Q: The target is transcription elongation factor GreA from Katanobacteria: MAEKSYLTQAGYKNLKTELTHLKKSARTAVAEKIREARDMGDVLENSVYDSALEEQGYIEGRIGELEEILTNSEIVKKIKGTGIVEIGSTVVVEIGSKKETFTIVGSAEADPIKSIISNESPVGKALLGLKVGDTVEVKTPVFTAKYKVVQIK

The starting minibinder is: GLTIPQRAIKFLKAQPGFKEKMKKVPKDPDKMAMEMLKILANFPEGDKRMKALSKKEQKELIKLAKKEAKKLIKEFEAEAAQ

The predicted pose of the binder on its target:
């Protein structure tokens, strides 16, 4: 059973655009790659065929995932400053002597490279419900870190 | 094929903006590897996948992250020296 996904309006639009691209363009393009690779006929060295099959699997899986997410989504609007970290909040935290800024979103919109983290992620989950001045320790199998909430935007 | 830890590092390296993010991290292999592990844990399902790793696989992931960190530091230093 798919869980409800919490999306911003922009996040919903972005996922819909990706789904449309996958269905209208990427799916067709990879099917052509598979057909062309198979027509070359060299089964012993057909790494192009194997790569195309892997790409197709990714595309079809992503399409299914996006359809599920969009069907079960709830659009979350930023609630005017309550002083508590919530989904949609941008939070400045202190880790040791450094500050980092995270935006907490639903898993479908997460991009940890850009410090946009899921409410279900270890850091996102730990920060939800905190106020400025609160500290939390996040433990995972591969790291432990202590975060202090400095600002909630 | 690739081990699960190897796939995780390959996935991370393929993410748009990964290299630019690592340039902002201190040029210390341990600190940079830690940042890679933090980023991996924060991807959707990342923590769940890390908890599913065996202890051997967890150690391999940490080693691979440090190896990649050393490689990146060497690349960044070479770029700065041109």
């Amino acid at each position: 059973m798919a869980e409800k996904s919490y999306l911003t309006q922009a996040g919903y639009k972005n996922l819909k655009t990706e789904l449309t691209h996958l269905k209208k363009s990427a799916r067709t393009a990879v099917a052509e790659k598979i057909r062309e690779a198979r027509d070359m006929g060299d089964v012993l060295e057909n790494s192009v065929y194997d790569s195309a099959l892997e790409e197709q699997g990714y595309i079809e899986g992503r399409i299914g995932e996006l359809e599920e997410i969009l069907t079960n989504s709830e659009i979350v609007k930023k609630i005017k400053g309550t002083g508590i970290v919530e989904i949609g909040s941008t939070v400045v935290v202190e880790i040791g002597s450094k500050k980092e800024t995270f935006t907490i979103v639903g898993s479908a919109e997460a991009d940890p490279i850009k410090s946009i983290i899921s409410n279900e992620s270890p850091v996102g989950k730990a920060l939800l419900g905190l106020k400025v001045g609160d500290t939390v320790e996040v433990k995972t199998p591969v790291f432990t870190a202590k975060y202090k909430v400095v600002q909630i935007k | 094929g690739l081990t699960i830890p190897q796939r995780a590092i390959k996935f991370l390296k393929a993410q748009p903006g990964f290299k630019e993010k690592m340039k902002k991290v201190p040029k210390d292999p341990d600190k940079m590897a830690m940042e890679m592990l933090k980023i991996l844990a924060n991807f959707p399902e990342g923590d769940k996948r890390m908890k599913a790793l065996s202890k051997k696989e967890q150690k391999e992931l940490i080693k691979l992250a440090k190896k990649e960190a050393k490689k990146l530091i060497k690349e960044f230093e070479a770029e700065a020296a041109q």

A: All structures and outcomes here are computed predictions about the interface, not measurements.

Q: Does L12I/F43Y in the binder leave its affinity intact?

A: Yes, predicted affinity is about the same. Binder residue 12 still grazes target I113, and tyrosine rests on target P112 as phenylalanine does. The starting design remains the parent, the one each step builds on until a variant beats it.

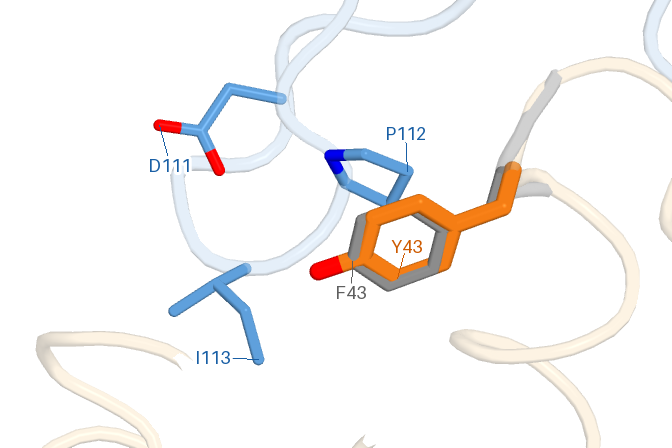
F43Y is shown with the old side chain gray, the new one orange, and target D111, P112 and I113 blue. Each close-up shows one of several predicted models, with close polar atoms joined by dashes; the text counts only contacts that most of the models share.

Q: Does the L12H/I62S variant retain less affinity than the parent?

A: Yes, far less is predicted. The parent's I62 lies against target V142, while the variant has no reliable placement. Losing hydrophobic side chains may be the cause, but either swap could be responsible.

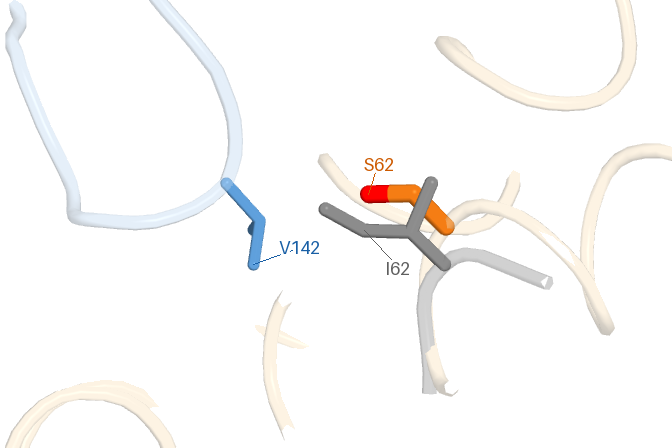
I62S is shown beside target V142.

Q: Does P16L/D47V improve binding, or is it a liability?

A: It's a predicted liability. In the parent, P16 brushes target I113 and D47 meets target P122. The variant's position is uncertain, so contacts can't explain the loss.

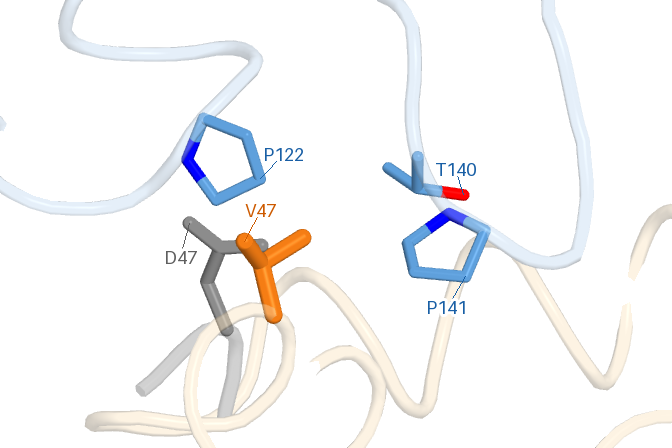
D47V is shown with target P122, T140 and P141.

Q: Does L12E/I62L impair binding?

A: Yes, modelled binding is severely impaired, with no dependable fit. A charge near target I113 may be unwelcome, or leucine may suit target V142 less well than isoleucine.

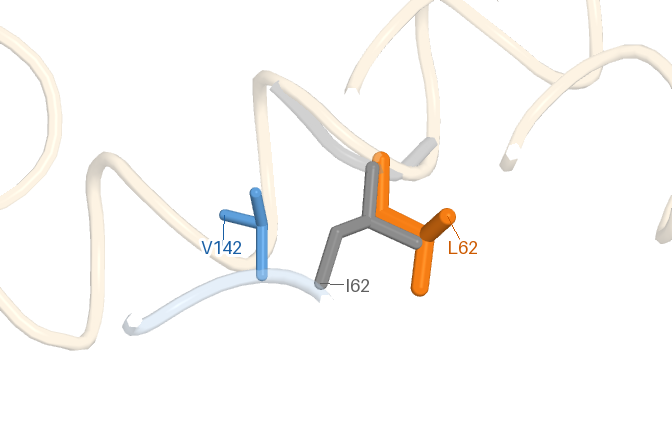
I62L is overlaid on the parent's pose near target V142.

Q: Is F43S/I62Y likely to strengthen binding?

A: No, it is predicted to weaken it greatly, and no clear pose emerges. Serine removes the ring against target P112, while tyrosine may crowd target V142.

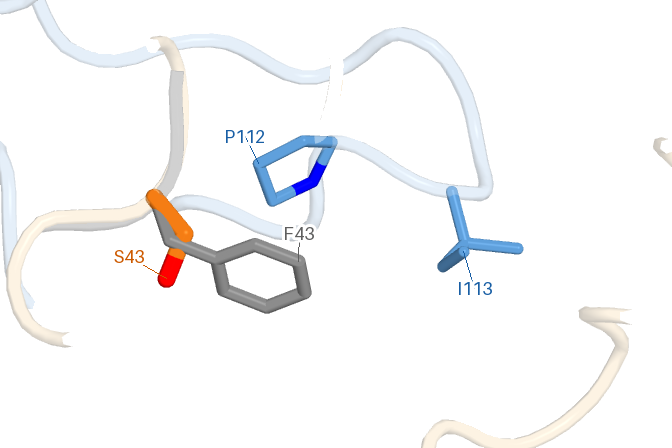
F43S is overlaid on the parent's pose near target P112 and I113.

Q: Does P16E/F43Y leave affinity intact?

A: Yes, computed affinity holds, and the parent stays. Glutamate skims target I113 as proline does, and tyrosine again covers target P112, which suggests that either ring serves there.

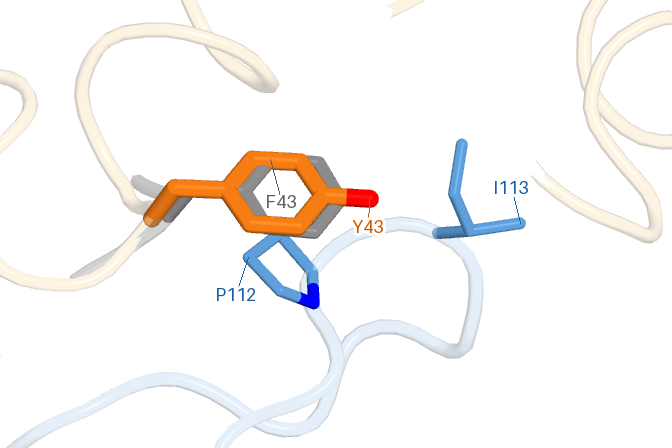
F43Y is shown with target P112 and I113.

Q: Does the A41I/M50K variant retain less affinity than the parent?

A: Yes, it is expected to retain less. The larger binder I41 keeps target F143 and reaches P122 and T140. However, binder residue 50 shifts from target V142 to P141, which binder K51 no longer touches. Losing methionine's nonpolar cover of V142 may outweigh the added contacts.

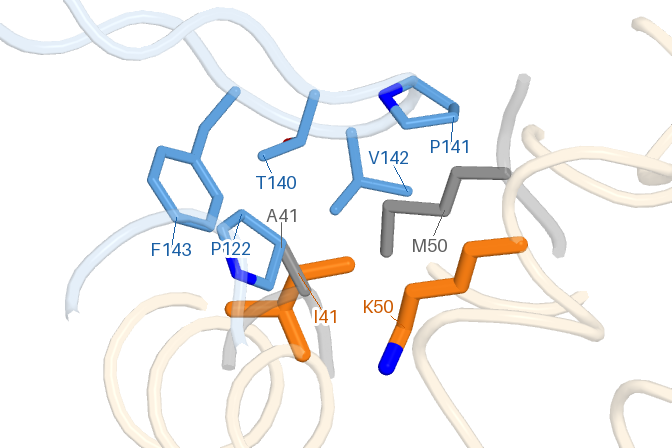
A41I/M50K is shown with target P122 and T140 through F143.

Q: Does L12Y/I39M improve binding, or is it a liability?

A: It's a large liability in the prediction. The parent's I39 nestles against target P112 and I113, with L12 nearby. The variant can't be placed reliably, perhaps because bulkier or longer side chains fit this patch poorly.

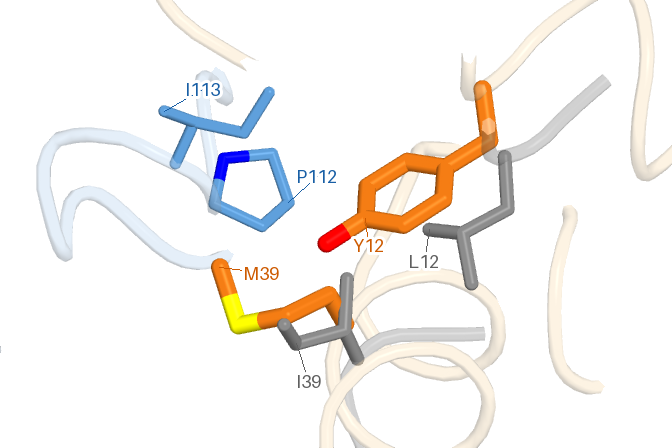
L12Y/I39M is shown with target P112 and I113.

Q: Does L37W/I39Y impair binding?

A: Yes, predicted binding falls sharply, and the pose is unresolved. The parent's L37 sits against target V142 and its I39 against target P112 and I113, where large rings may lack room.

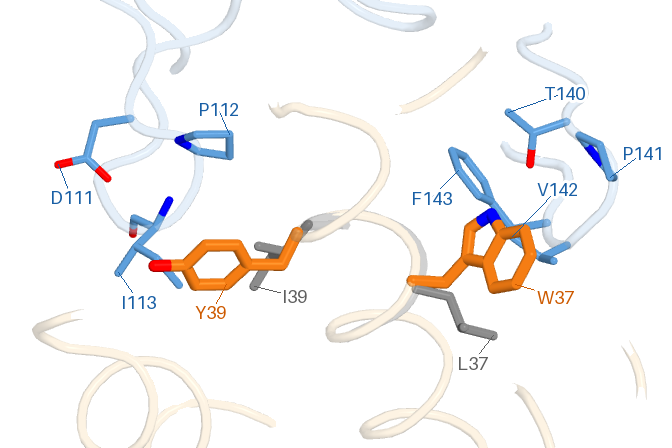
L37W/I39Y is overlaid on the parent's pose near target P112, I113, V142 and F143.

Q: Is G17L/K21H likely to strengthen binding?

A: No, weaker binding is expected. In the parent, G17 grazes target I113, while K21 lies along it and hydrogen-bonds to target S115. Histidine may lack that reach, though the variant's placement is too uncertain to tell.

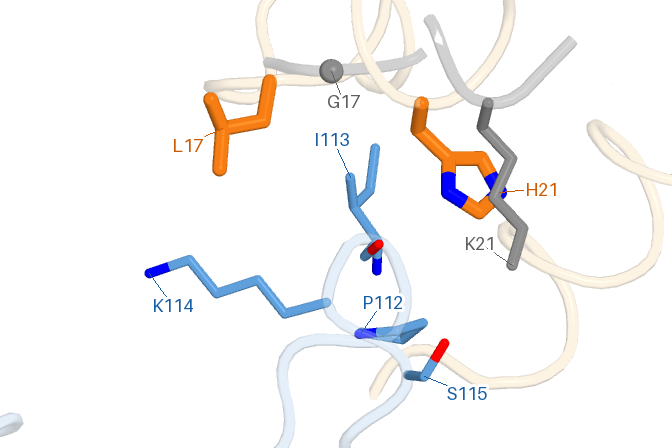
G17L/K21H is shown with target P112 through S115.

Q: Does K21I/K51V leave affinity intact?

A: No, predicted affinity drops, with no settled pose. Isoleucine's side chain cannot make the hydrogen bond to target S115, and valine may fall short of target P141, which the parent's K51 touches.

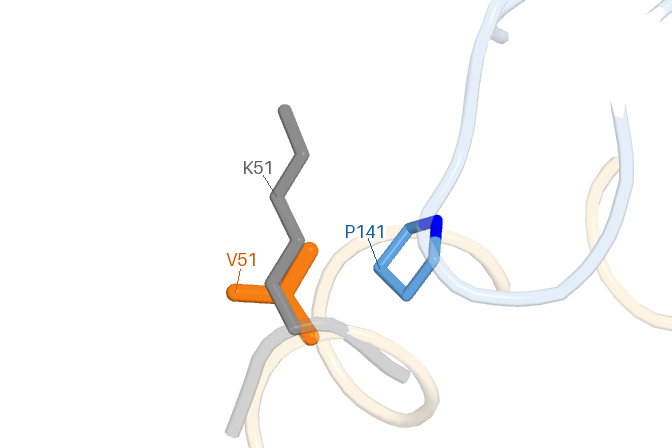
K51V is shown beside target P141.

Q: Does the L12V/K21N variant retain less affinity than the parent?

A: Yes, it retains less in the prediction. Binder V12 still brushes target I113. Binder N21 touches I113 and hydrogen-bonds to its backbone, but the bond to target S115 is gone. A new salt bridge from binder K38 to target E100 apparently doesn't compensate.

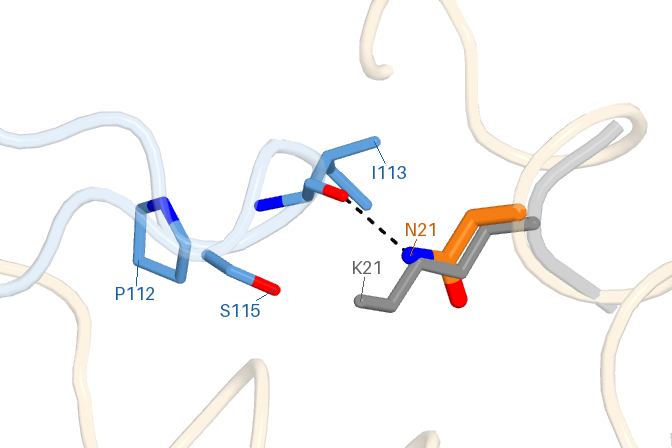
K21N is shown with target P112, I113 and S115.

Q: Does F43W/P44Q improve binding, or is it a liability?

A: It's a computed liability, with no trustworthy pose. Tryptophan may be too large against target P112, or the binder may miss the rigid proline that meets target S107 and A110.

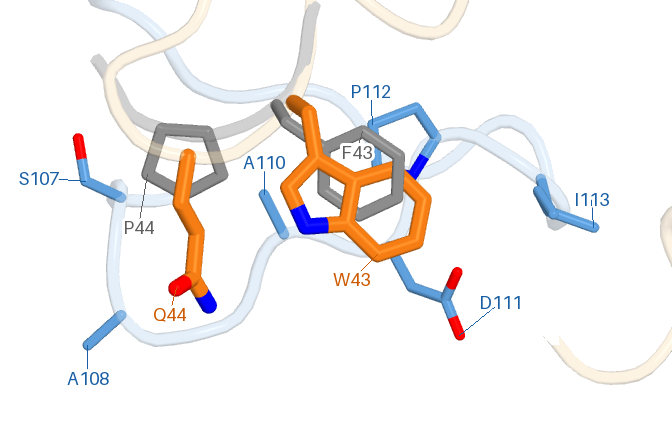
F43W/P44Q is shown with target S107, A110, P112 and I113.

Q: Does K51I/Q58E impair binding?

A: Yes, predicted binding is badly impaired. The parent's K51 and Q58 both lean on target P141. The swaps make the binder more negative, but without a clear pose the cause stays open.

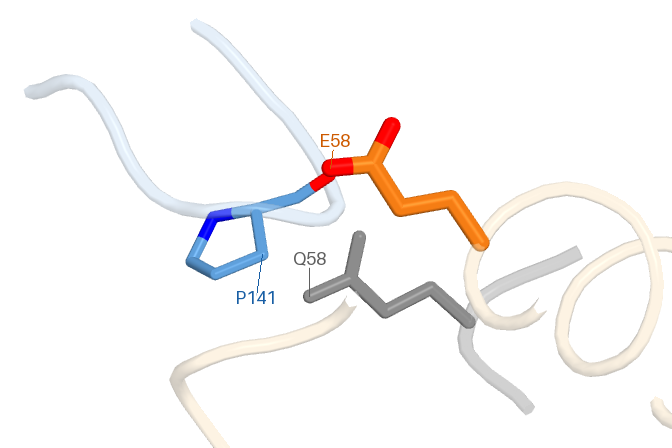
Q58E is shown beside target P141.

Q: Is K38M/F43Y likely to strengthen binding?

A: Yes, stronger binding is predicted, and this becomes the parent. Binder M38 keeps target F143 and adds Y147, while binder Y43 stays on target P112. Binder E35 gains a salt bridge to target K98, and binder Q58 reaches target V142. Uncharged methionine plausibly suits the aromatic patch, and earlier steps with F43Y are neutral, but neither swap is tested alone.

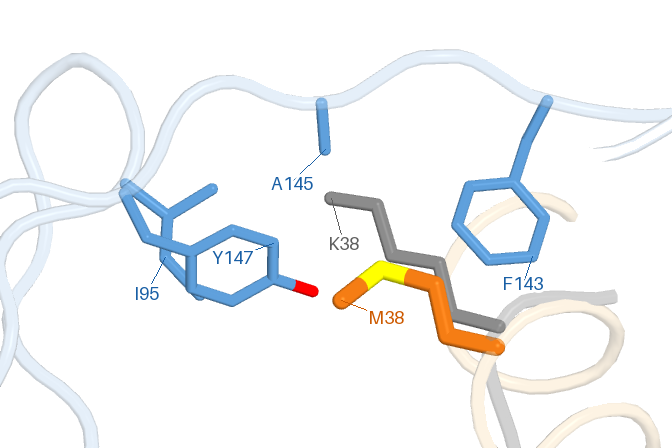
K38M is shown with target I95, F143, A145 and Y147.

Q: Does K21R/Y43F leave the new parent's affinity intact?

A: Predicted affinity actually increases, so both swaps carry forward. Binder R21 stays against target I113 and trades the S115 bond for one to the I113 backbone and a salt bridge with target E100. Arginine's reach and broad charged tip may help. The restored binder F43 touches target P112 and I113, and binder M38 adds target I95, though binder K51 leaves target P141.

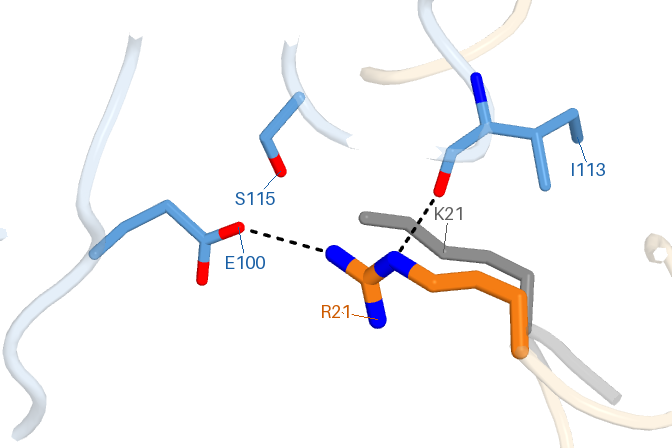
K21R is shown with target E100, I113 and S115.

Q: Does the D47E/R49L variant retain less affinity than that parent?

A: No, it is predicted to hold more, and it becomes the parent. Binder E47 meets target P122 as aspartate does, and binder residue 49 has no lasting target contact either way, so the contacts don't explain the gain.

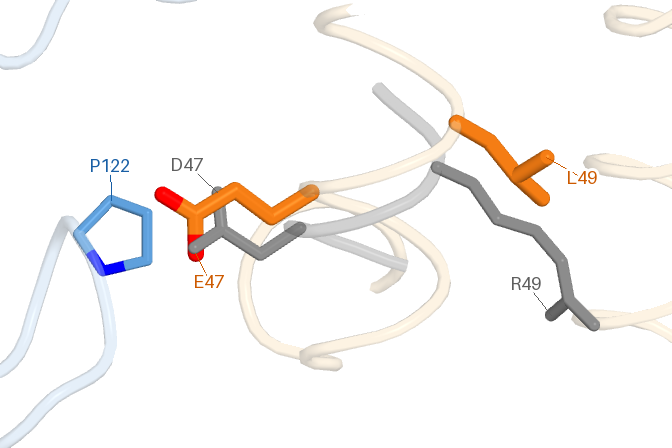
D47E/R49L is shown with target P122.

Q: Does N42E/Q58I improve binding, or is it a liability?

A: It's a modelled liability. Binder E42 stays against target P112, I117 and V123 and adds hydrogen bonds to S121 and the V123 backbone, but burying a charge may cost more than they return. Binder residue 58 also loses target V142, and binder L37 loses target F143.

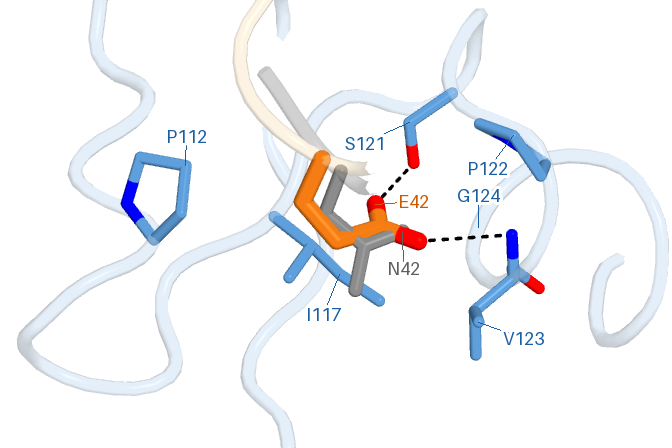
N42E is shown with target P112, I117, S121 and V123.

Q: Does K31M/L37R impair binding?

A: Yes, predicted binding is much weaker. Binder residue 31 has no stable target contact before or after. Binder R37 stays on target V142 and hydrogen-bonds to its backbone, but loses F143. Binder M38 loses target I95 and Y147, and binder I62 loses V142, although binder N42 gains a bond to the target's V123 backbone. A charge probably disrupts this hydrophobic cluster.

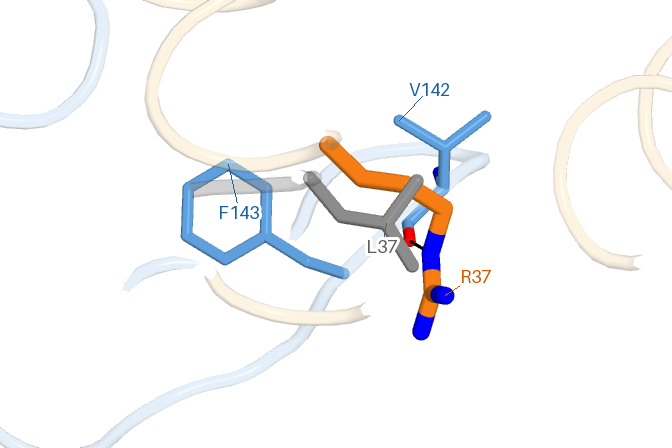
L37R is shown with target V142 and F143.

Q: Which design comes out best overall?

A: The one carrying K21R/K38M/D47E/R49L, predicted to bind far better than the start, with a confidently modelled interface: GLTIPQRAIKFLKAQPGFKERMKKVPKDPDKMAMEMLMILANFPEGEKLMKALSKKEQKELIKLAKKEAKKLIKEFEAEAAQ

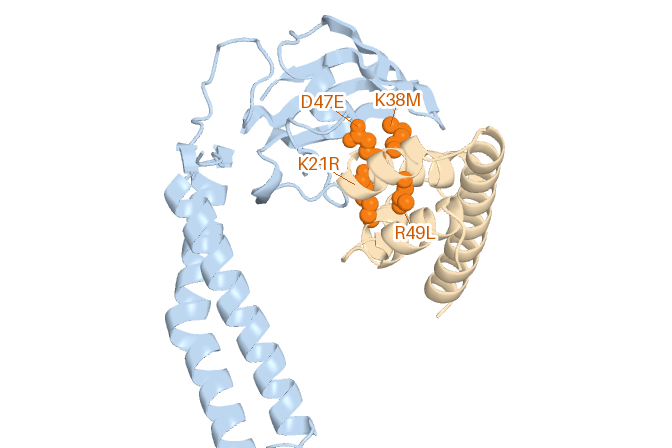
The final complex is shown with the target pale blue, the binder pale orange and the side chains that differ from the start as orange spheres.

Q: What does this target want from a binder?

A: The predictions favor nonpolar cover of two target patches. Around target P141, V142 and F143, they favor aliphatic side chains and methionines: binder M34, L37, M38, A41, M50 and I62, with Q58 alongside. Binder M38 extends that cover to target I95 and Y147.

At target P112 and I113, they favor binder F18, a branched I39 and phenylalanine or tyrosine at 43, plus a long hydrogen-bond donor at 21. In the final model, binder R21 bonds to target S115 and the P112 and I113 backbone, so its salt bridge to E100 is less certain. Between the patches, a neutral binder N42 fits against target I117, S121 and V123, and binder E47 meets target P122.

Since swaps come in pairs, the cautions are inferences. On the binder, the predictions argue against charges at 37, 42 and 50, large rings at 37 and 39, polar or aromatic residues at 12, shorter side chains at 21, and replacing I62. They also discourage gaining hydrogen bonds at the expense of hydrophobic packing.